# Reading a Nanobody Interface on a TfoX/Sxy Family Protein

The surface at stake is a small patch on a TfoX/Sxy family protein from Pleionea. Its middle is greasy, with Ile27, Leu38, Leu46 and Ala50 on helices. Around that lie acidic residues, Asp28 and Asp34, and the basic Lys37. A further loop carries Asp88 and Gln89.

Target sequence: MTKTSTMAPIESLRNLGPKSAQWLAAIDVYTYDDLQKLGPVTAYRLLQSAGYKVSLSLLYAMYGALEDLVWNQLPQTTKDDLIAALNDQPSPFA

The binder is a nanobody, a single antibody domain that makes most of its contacts through three loops, CDR1 to CDR3.

Starting binder sequence: QVQLVESGGGLVQAGGSLRLSCAASGSIDDRPYRGWYRQAPGKQRELVAAITRTGKPFYADSVKGRFTLSRDNAKNTVYLQMNSLKPEDTAVYYCNVKNDDNYWGQGTQVTVSS

In silico complex, binder last:
């Protein structure tokens, strides 16, 4: 893991930018550390509750930002596990 | 290490109210995310309410307007005030803390009879 500082601002993370940073700020997520502590599935649910039109692409983007992976190149097993958590199914991400 | 203890569950008739408490002990930072989830028989656990680090509350659509999440930082405790309870609110309610790790309480049963 080269180099994602725990204090890195959201907009500097892979897959994420100023729009994502603005949305995540609404749920008090400003840095890598904030996103990691909350987790991408909970972040997705809080954004949805706040009225944002979230998507699976955003879910993958947030996970990839934490793991320094391009959002559309996540392993299929990872995508399946993230989707399972969103559908309230057994998942390591629930 | 964080330990969470839920209390306040019980049996109540439809239309009634209950207040759940979740006391946290151990080492948590000043501003963890805290929330309540519930699991009904035969269903998966679902988010009910969460409060962010600055105190912003968020609710599932099914409970908006009926449930209120609050916190008392001096007691390291969050509360879920549940009003206008319905039979479909029957579930085990779990409190949750997200900081360096993801901590859960052992659950408290809420049963709403018709």
């Amino acid at each position: 893991m080269t180099k994602t500082s725990t204090m890195a601002p959201i907009e500097s993370l892979r897959n994420l930018g100023p729009k994502s940073a603005q949305w995540l700020a609404a749920i008090d997520v400003y840095t890598y550390d904030d996103l990691q502590k909350l987790g991408p599935v909970t972040a997705y649910r809080l954004l949805q509750s706040a009225g944002y039109k979230v998507s699976l692409s955003l879910l993958y983007a947030m996970y990839g930002a934490l793991e320094d992976l391009v959002w559309n190149q996540l392993p299929q097993t990872t995508k399946d596990d993230l989707i399972a958590a969103l559908n309230d199914q057994p998942s390591p991400f629930a | 290490q964080v330990q969470l203890v839920e209390s306040g569950g019980g049996l109540v008739q439809a239309g009634g109210s209950l207040r759940l408490s979740c006391a946290a002990s151990g080492s948590i930072d000043d501003r963890p995310y805290r929330g309540w989830y519930r699991q009904a028989p035969g269903k998966q656990r679902e988010l009910v309410a969460a409060i962010t680090r600055t105190g912003k509350p968020f609710y599932a659509d099914s409970v908006k307007g009926r449930f209120t999440l609050s916190r008392d930082n001096a007691k390291n405790t969050v509360y879920l005030q549940m009003n206008s309870l319905k039979p479909e609110d029957t579930a085990v309610y779990y409190c949750n803390v997200k900081n360096d790790d993801n901590y859960w309480g052992q659950g408290t049963q809420v049963t709403v009879s018709s």

Numbers run sequentially along each chain. Every complex here is modelled, and every binding outcome is computed from such models, not measured.

At the start, the binder's Tyr33 (CDR1) packs against target Leu38 and Leu46, while its side chain hydrogen-bonds to the backbone of Ile27 and Asp28. In CDR2, Phe58 covers Ile27, Leu46, Ser49 and Ala50. Thr52, Thr54 and Lys56 gather around Asp28, and Arg53 forms a salt bridge with Asp34. Lys98 (CDR3) lies against Leu38 and Thr42. Each round below alters the running best, which changes only when a new design surpasses it.

## Round 1: Asn102Phe

Asn102 sits in CDR3, at the edge of the interface. The substitution Asn102Phe gives a poorer predicted binder, and the running best stays as it is. Asn102 makes only a glancing contact with the target's Ala94. The model finds no reliable placement for the Phe102 variant, so its contacts cannot be read. Perhaps a large aromatic ring is simply too bulky here.

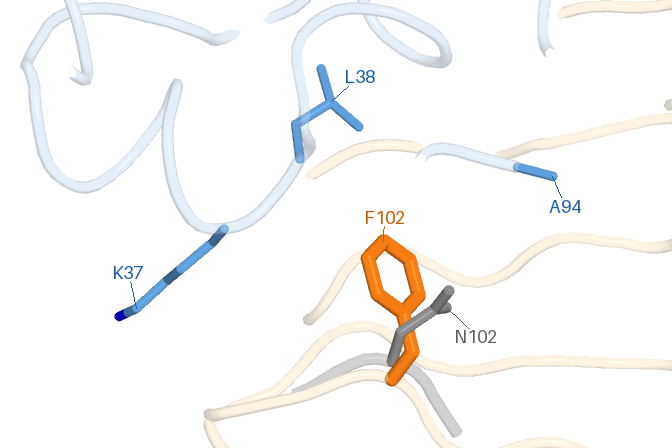
Asn102Phe laid onto the earlier pose, with the old side chain in gray, the new one in orange and target residues Lys37, Leu38 and Ala94 in blue. Only one of the repeated predictions is pictured each time, with dashes for its possible hydrogen bonds; the text goes by what most predictions agree on, which may be fewer bonds.

## Round 2: Thr52Tyr, Tyr59Ile, Asp100Ser

Two substitutions fall in CDR2 and one in CDR3. Together they are predicted to be damaging, and the running best is kept. Thr52 hydrogen-bonds to target Asp28, Tyr59 makes a backbone hydrogen bond to Ser49, and Asp100 lies loosely beside Lys37. The variant has no dependable pose. Asp100Ser removes a negative charge near a positive one, which may hurt, but the three effects cannot be separated.

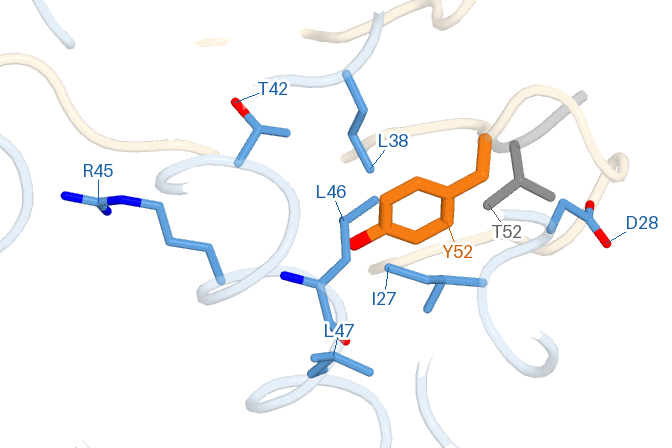
Thr52Tyr laid onto the earlier pose, near target residues Ile27, Asp28, Leu38, Thr42, Arg45, Leu46 and Leu47.

## Round 3: Tyr33Phe

This substitution removes one hydroxyl group from the CDR1 side chain and keeps the ring. Predicted affinity falls, so Tyr33 remains. In the running best, its side chain hydrogen-bonds to the backbone of target Ile27 and Asp28 as the ring packs on Leu38 and Leu46. Phenylalanine could still pack but cannot make those hydrogen bonds, a likely reason for the loss. The variant's own pose is too uncertain to confirm it.

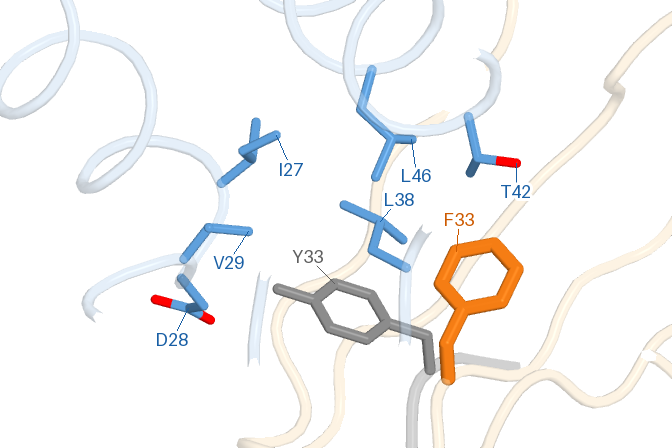
Tyr33Phe near target residues Ile27, Asp28, Val29, Leu38, Thr42 and Leu46.

## Round 4: Tyr33Gln, Arg53Lys, Lys56Leu, Asp100Gln

Four positions across all three loops change at once. The result is a poorer predicted binder, and none of the four is carried forward. Tyr33 brings its ring and hydrogen bonds, Arg53 a salt bridge to target Asp34, and Lys56 a salt bridge to Asp28 plus a side-chain hydrogen bond to the backbone of Ala26. Lys56Leu discards a positive charge beside an acidic residue, which plausibly contributes. With no trustworthy pose, the blame cannot be divided.

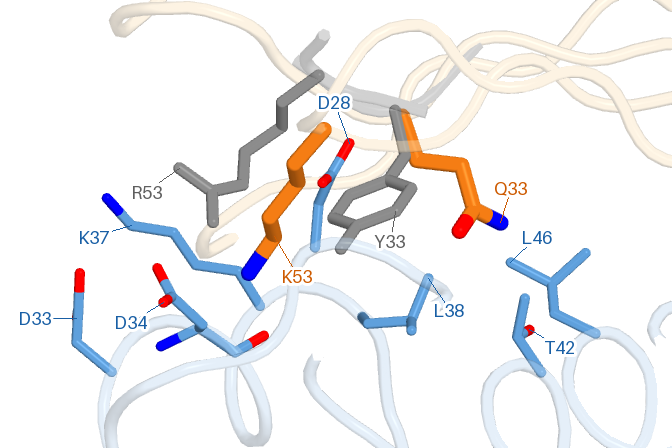
Tyr33Gln and Arg53Lys laid onto the earlier pose, near target residues Asp28, Asp33, Asp34, Lys37, Leu38, Thr42 and Leu46.

## Round 5: Tyr33Pro, Tyr59Val, Asn99Gln, Asp100Glu

Here one CDR1, one CDR2 and two CDR3 residues are replaced. The set is a predicted loss, leaving the running best unchanged. Asn99 and Asp100 only graze target Lys37, and Asp100Glu preserves the negative charge. Tyr33Pro gives up both the aromatic ring and the hydroxyl, so it is a reasonable suspect, though not an isolated one. Once more, the modelled placement is unreliable.

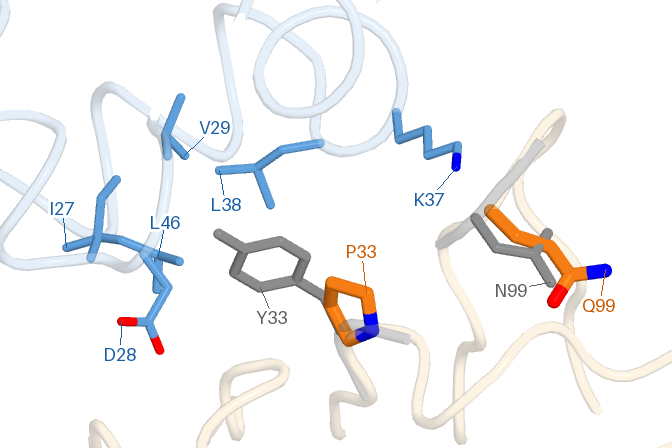
Tyr33Pro and Asn99Gln laid onto the earlier pose, near target residues Ile27, Asp28, Val29, Lys37, Leu38 and Leu46.

## Round 6: Phe58Ser, Tyr59Ser, Asn99His

Phe58 and Tyr59 are neighbours in CDR2, and Asn99 is in CDR3. This combination is predicted to be damaging, and the running best stands. Phe58 had covered Ile27, Leu46, Ser49 and Ala50 on the target. Serine is small and polar, so it probably serves that mostly nonpolar patch less well. The variant's contacts remain unresolved, and the other two substitutions may share responsibility.

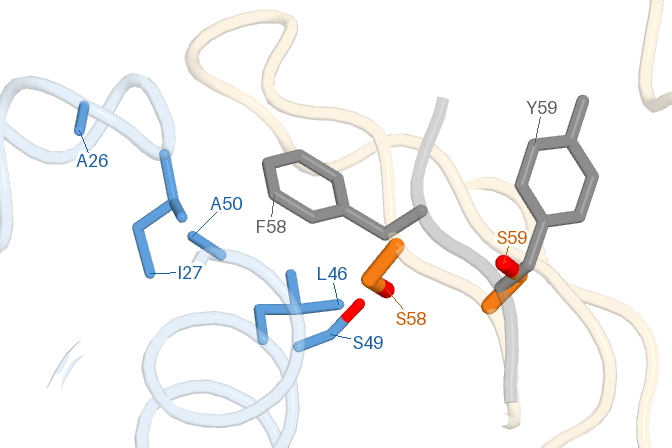
Phe58Ser and Tyr59Ser laid onto the earlier pose, near target residues Ala26, Ile27, Leu46, Ser49 and Ala50.

## Round 7: Phe58Ile

The same CDR2 position now receives a smaller, branched, still greasy side chain. Phe58Ile is a better predicted binder and becomes the running best. Ile58 keeps its packing on target Ile27, Ser49 and Ala50 but gives up Leu46, and Tyr59 loses its backbone hydrogen bond to Ser49. Elsewhere, Tyr33 now reaches Ile27, Gln44 packs on Asn87, and the backbone of Arg45 hydrogen-bonds to Asp88. A less bulky nonpolar side chain may let the surrounding contacts settle better.

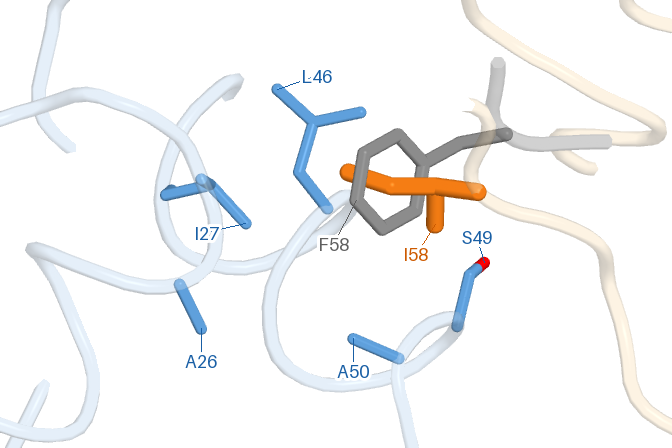
Phe58Ile near target residues Ala26, Ile27, Leu46, Ser49 and Ala50.

## Round 8: Tyr33Ile, Arg53Lys, Ile58Phe

This round restores phenylalanine at position 58 and changes two other loop residues. Predicted affinity falls sharply, so Ile58, Tyr33 and Arg53 all stay. Arg53 currently bridges to target Asp34 and hydrogen-bonds through its side chain to the backbone of Asp28. Tyr33Ile removes the hydroxyl that bonds to the backbone of Ile27 and Asp28, a probable part of the cost. The pose is unsettled, and no single substitution can be held accountable.

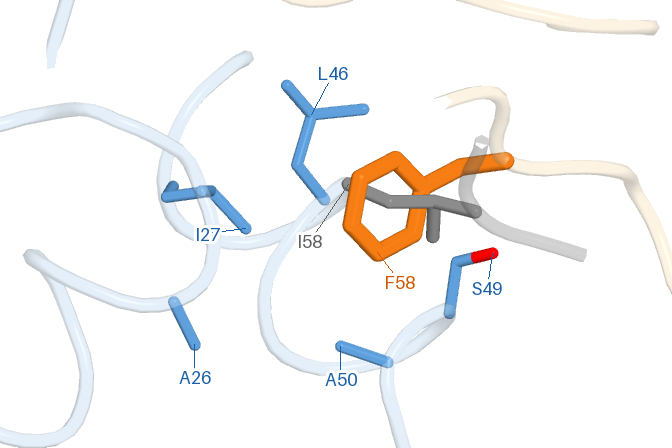
Ile58Phe near target residues Ala26, Ile27, Leu46, Ser49 and Ala50.

## Round 9: Lys56Gly, Ile58Gly, Asp100Asn

Two CDR2 side chains are cut back to nothing, and a CDR3 charge is neutralized. The trio is a far poorer predicted binder and is set aside. Lys56 had a salt bridge to target Asp28 and side-chain hydrogen bonds to the backbone of Ala25 and Ala26; Ile58 had its nonpolar packing. Glycine can supply neither, which likely explains much of the drop. The new pose is not dependable enough to show more.

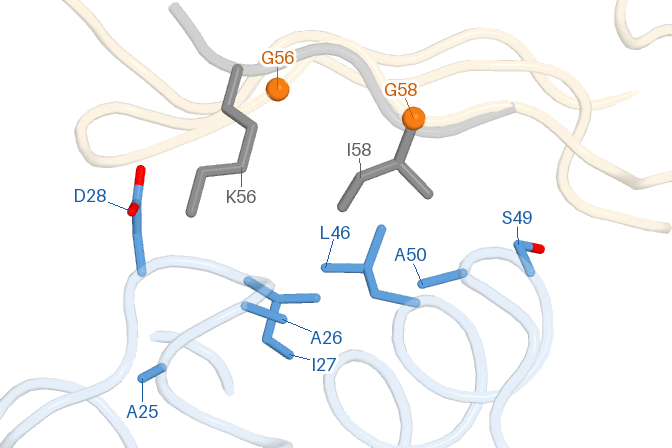
Ile58Gly and Lys56Gly laid onto the earlier pose, near target residues Ala25, Ala26, Ile27, Asp28, Leu46, Ser49 and Ala50.

## Round 10: Tyr33Leu, Asn99Asp, Asp100Ile

One CDR1 and two CDR3 residues change. Together they are predicted to be strongly damaging, and the running best holds. Leu33 can still offer a greasy surface to target Leu38 and Leu46, but not Tyr33's hydrogen bonds. Asp100Ile also takes a negative charge away from Lys37, while Asn99Asp adds one nearby. The model gives no firm pose, so the cause stays open.

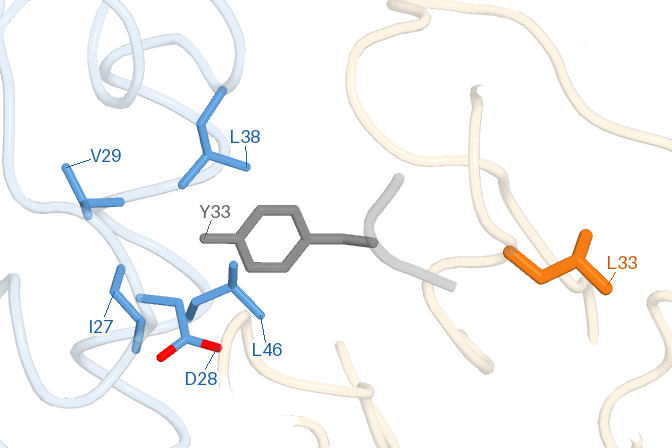
Tyr33Leu laid onto the earlier pose, near target residues Ile27, Asp28, Val29, Leu38 and Leu46.

## Round 11: Pro32Ala, Tyr33Leu, Thr54Arg

Leucine returns at position 33, now with a new neighbour in CDR1 and an arginine in CDR2. The combination is predicted to be tolerated, with affinity about level, so the running best is not replaced. Leu33 touches only target Leu38, and the tyrosine's hydrogen bonds are gone. Arg54, however, adds a salt bridge to Asp34 and keeps a side-chain hydrogen bond to the backbone of Asp28. Its positive charge on an acidic surface may offset what Tyr33 gave. Position 32 has no lasting contact before or after.

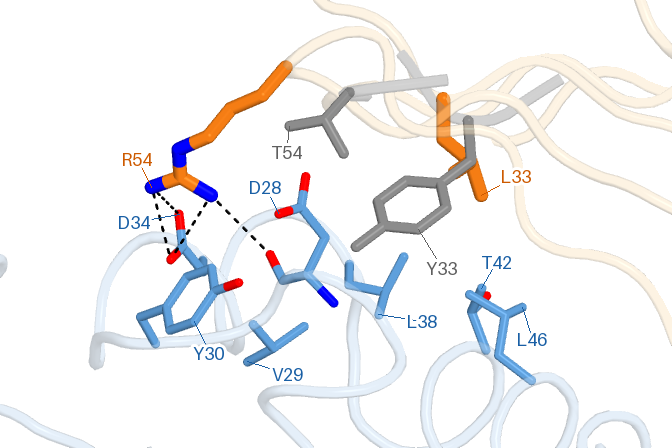
Tyr33Leu and Thr54Arg near target residues Asp28, Val29, Tyr30, Asp34, Leu38, Thr42 and Leu46.

## Round 12: Pro32Ala, Tyr33Leu, Thr54Arg, Asp100Gly

The previous trio reappears with one addition in CDR3. This is a predicted gain, and all four substitutions enter the running best. Leu33 now packs on both target Leu38 and Leu46, and Arg54 also reaches Tyr30. Gly100 trades side-chain packing on Lys37 for a backbone-to-backbone hydrogen bond with it. Since only Asp100Gly separates this set from the last, glycine appears to help in this setting. That holds even though Lys56 loses its salt bridge to Asp28.

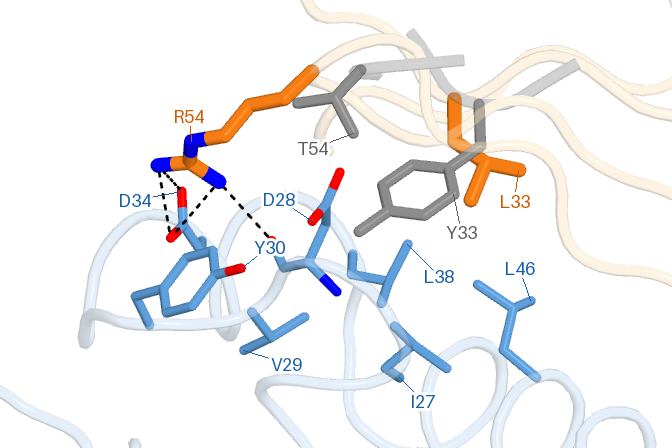
Tyr33Leu and Thr54Arg near target residues Ile27, Asp28, Val29, Tyr30, Asp34, Leu38 and Leu46.

## Round 13: Asn99Glu

A negative charge is placed in CDR3, close to target Lys37. On its own, Asn99Glu is a poorer predicted binder, and Asn99 is retained. Opposite charges might be expected to attract, yet Glu99 finds no lasting contact. Meanwhile Gly100 loses its backbone hydrogen bond with Lys37, and Ile58 its packing on Leu46. Those losses fit the result, though why they follow is not clear from the contacts.

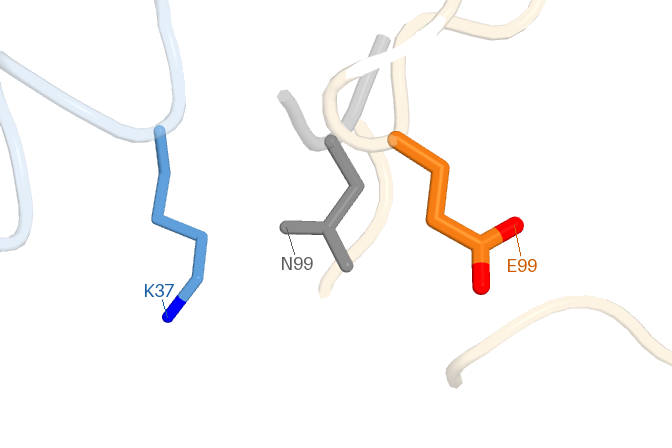
Asn99Glu near target residue Lys37.

## Round 14: Arg53Lys, Tyr59Phe, Asn102Gly

Two CDR2 residues and one CDR3 residue change. Predicted affinity drops by a large margin, and the running best is untouched. Arg53 forms salt bridges with target Asp33 and Asp34 and packs on Lys37, while Asn102 packs on Ala94. Lysine keeps the positive charge, so charge alone does not account for the fall; Asn102Gly does erase a packing side chain. The variant's pose is unclear, and the three effects remain tangled.

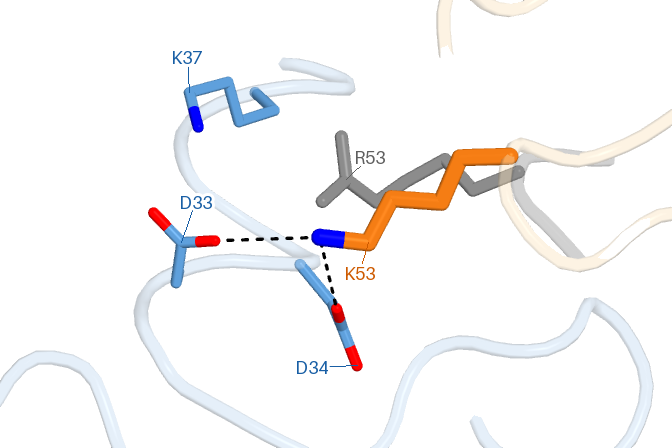
Arg53Lys near target residues Asp33, Asp34 and Lys37.

## Round 15: Arg54Leu, Gly55Asp, Gly100Thr

Adjacent CDR2 positions 54 and 55 change along with CDR3 position 100. The set makes a much poorer predicted binder and is not adopted. Arg54 bridges to target Asp34 and packs on Asp28 and Tyr30. Replacing it with leucine removes a positive charge, and Gly55Asp adds a negative one beside Asp28, so repulsion is a sensible inference. Gly100Thr may matter too, and no reliable pose is available to decide.

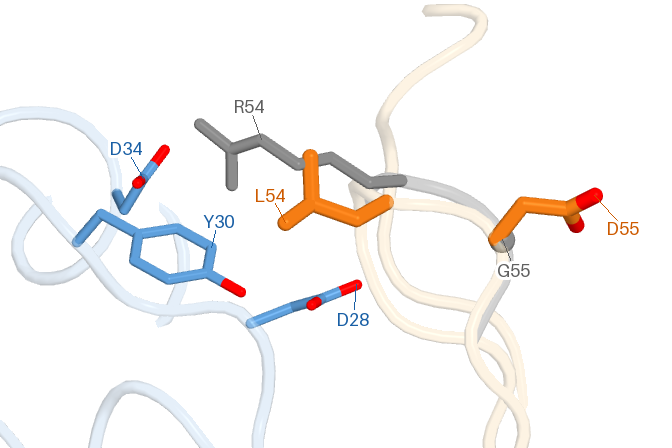
Arg54Leu and Gly55Asp laid onto the earlier pose, near target residues Asp28, Tyr30 and Asp34.

## Round 16: Asn102Asp

This CDR3 substitution is nearly the same size but swaps a neutral side chain for a negative one. It is predicted to be badly damaging, and Asn102 stays. Asn102 packs on target Ala94, whereas Asp102 merely brushes Pro90. A charged group probably suits this nonpolar spot less well. Ile58 also loses Leu46, and a new salt bridge from Arg31 to Asp33 does not rescue the design.

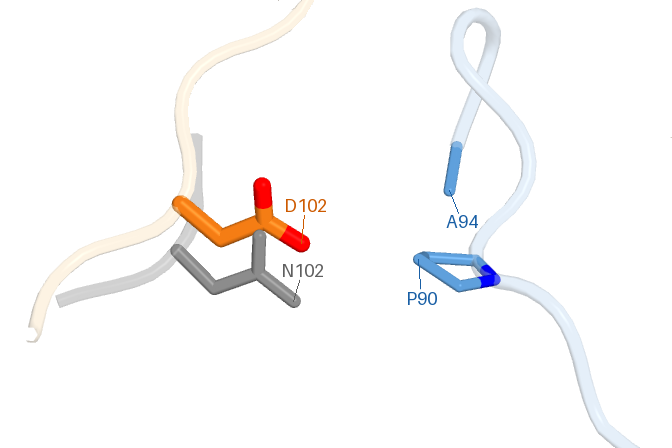
Asn102Asp near target residues Pro90 and Ala94.

## Round 17: Arg31Tyr, Pro57Ile, Asn99Glu

Glu99 is tried again, this time with substitutions in CDR1 and CDR2. Together they are predicted to be advantageous, and all three join the running best. Glu99 now packs on target Lys37, where opposite charges plausibly help. Ala32 gains contact with Lys37 and Leu38, and Arg54 adds a salt bridge to Asp28, although Arg53 no longer packs on Lys37. Neither Tyr31 nor Ile57 has a lasting target contact. Since Glu99 alone fared worse, its company seems to matter, but which partner does so is unknown.

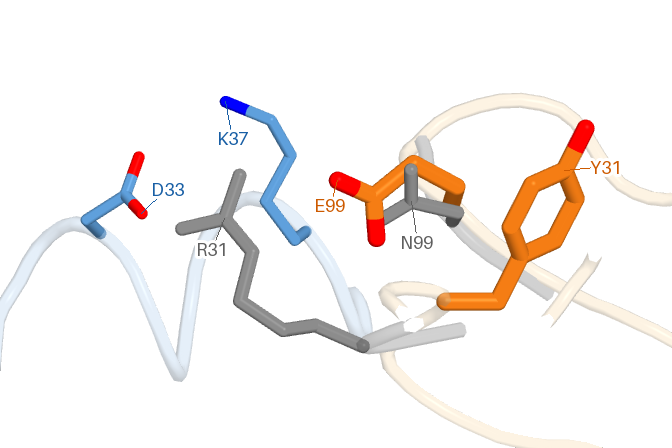
Asn99Glu and Arg31Tyr near target residues Asp33 and Lys37.

## Round 18: Lys98Leu

Lys98 lies in CDR3 against the target's Leu38 and Thr42. Changing it to leucine causes a large predicted loss, and Lys98 is kept. Leu98 touches the same two residues, so its direct contacts do not explain the outcome. The whole pose shifts, however: Ala32 leaves Leu38, and the backbone hydrogen bonds from Arg45 to Asp88 and from Arg54 to Asp28 disappear. Arg53 also ends up near Lys37, an unfavorable pairing of like charges.

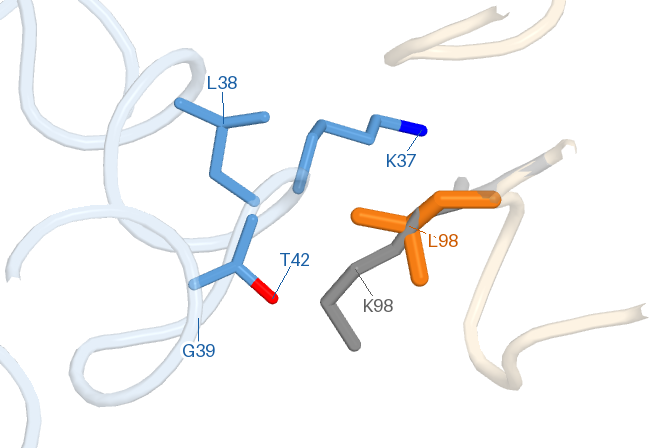
Lys98Leu near target residues Lys37, Leu38, Gly39 and Thr42.

## The Design That Stands

The best design overall is the one from Round 17. It is a far better predicted binder than the start, though confidence in its modelled interface is only moderate.

Final binder sequence: QVQLVESGGGLVQAGGSLRLSCAASGSIDDYALRGWYRQAPGKQRELVAAITRRGKIIYADSVKGRFTLSRDNAKNTVYLQMNSLKPEDTAVYYCNVKEGDNYWGQGTQVTVSS

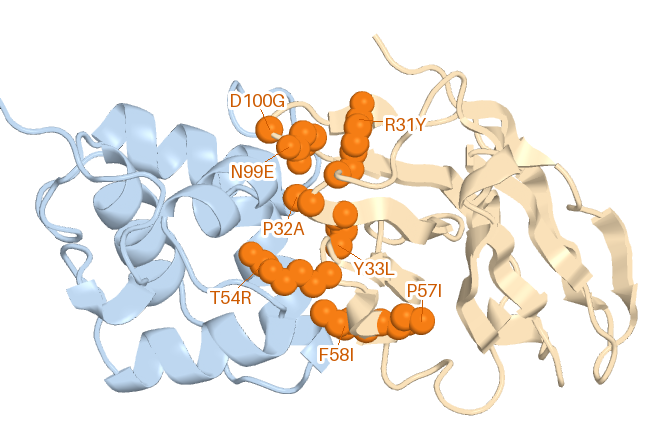
The whole final complex, with the target in pale blue, the binder in pale orange and the side chains that differ from the start as orange spheres.

## What This Target Wants from a Binder

The predictions favor a compact greasy centre. Position 58 wants a medium-sized nonpolar side chain: isoleucine beats phenylalanine directly, and serine and glycine appear only in losing sets. Position 33 also packs on the centre. Tyrosine outperforms phenylalanine there, while leucine is accepted alongside Arg54.

Around Asp28 and Asp34, positive charge is favored. Arg54 belongs to the successful combinations, and Arg53 and Lys56 are best left alone, since their replacements occur only in losing sets. Adding negative charge here looks risky, though Gly55Asp was never tested alone.

In CDR3, Lys98 should stay. Gly100 appears useful beside Lys37, and Glu99 pays off only in the company of Tyr31 and Ile57. Asn102 is best kept: both a bulky ring and a negative charge fail there as single substitutions. More broadly, a side chain that looks suitable by charge or size can still disturb contacts elsewhere, so the predictions favor judging each substitution by the whole interface.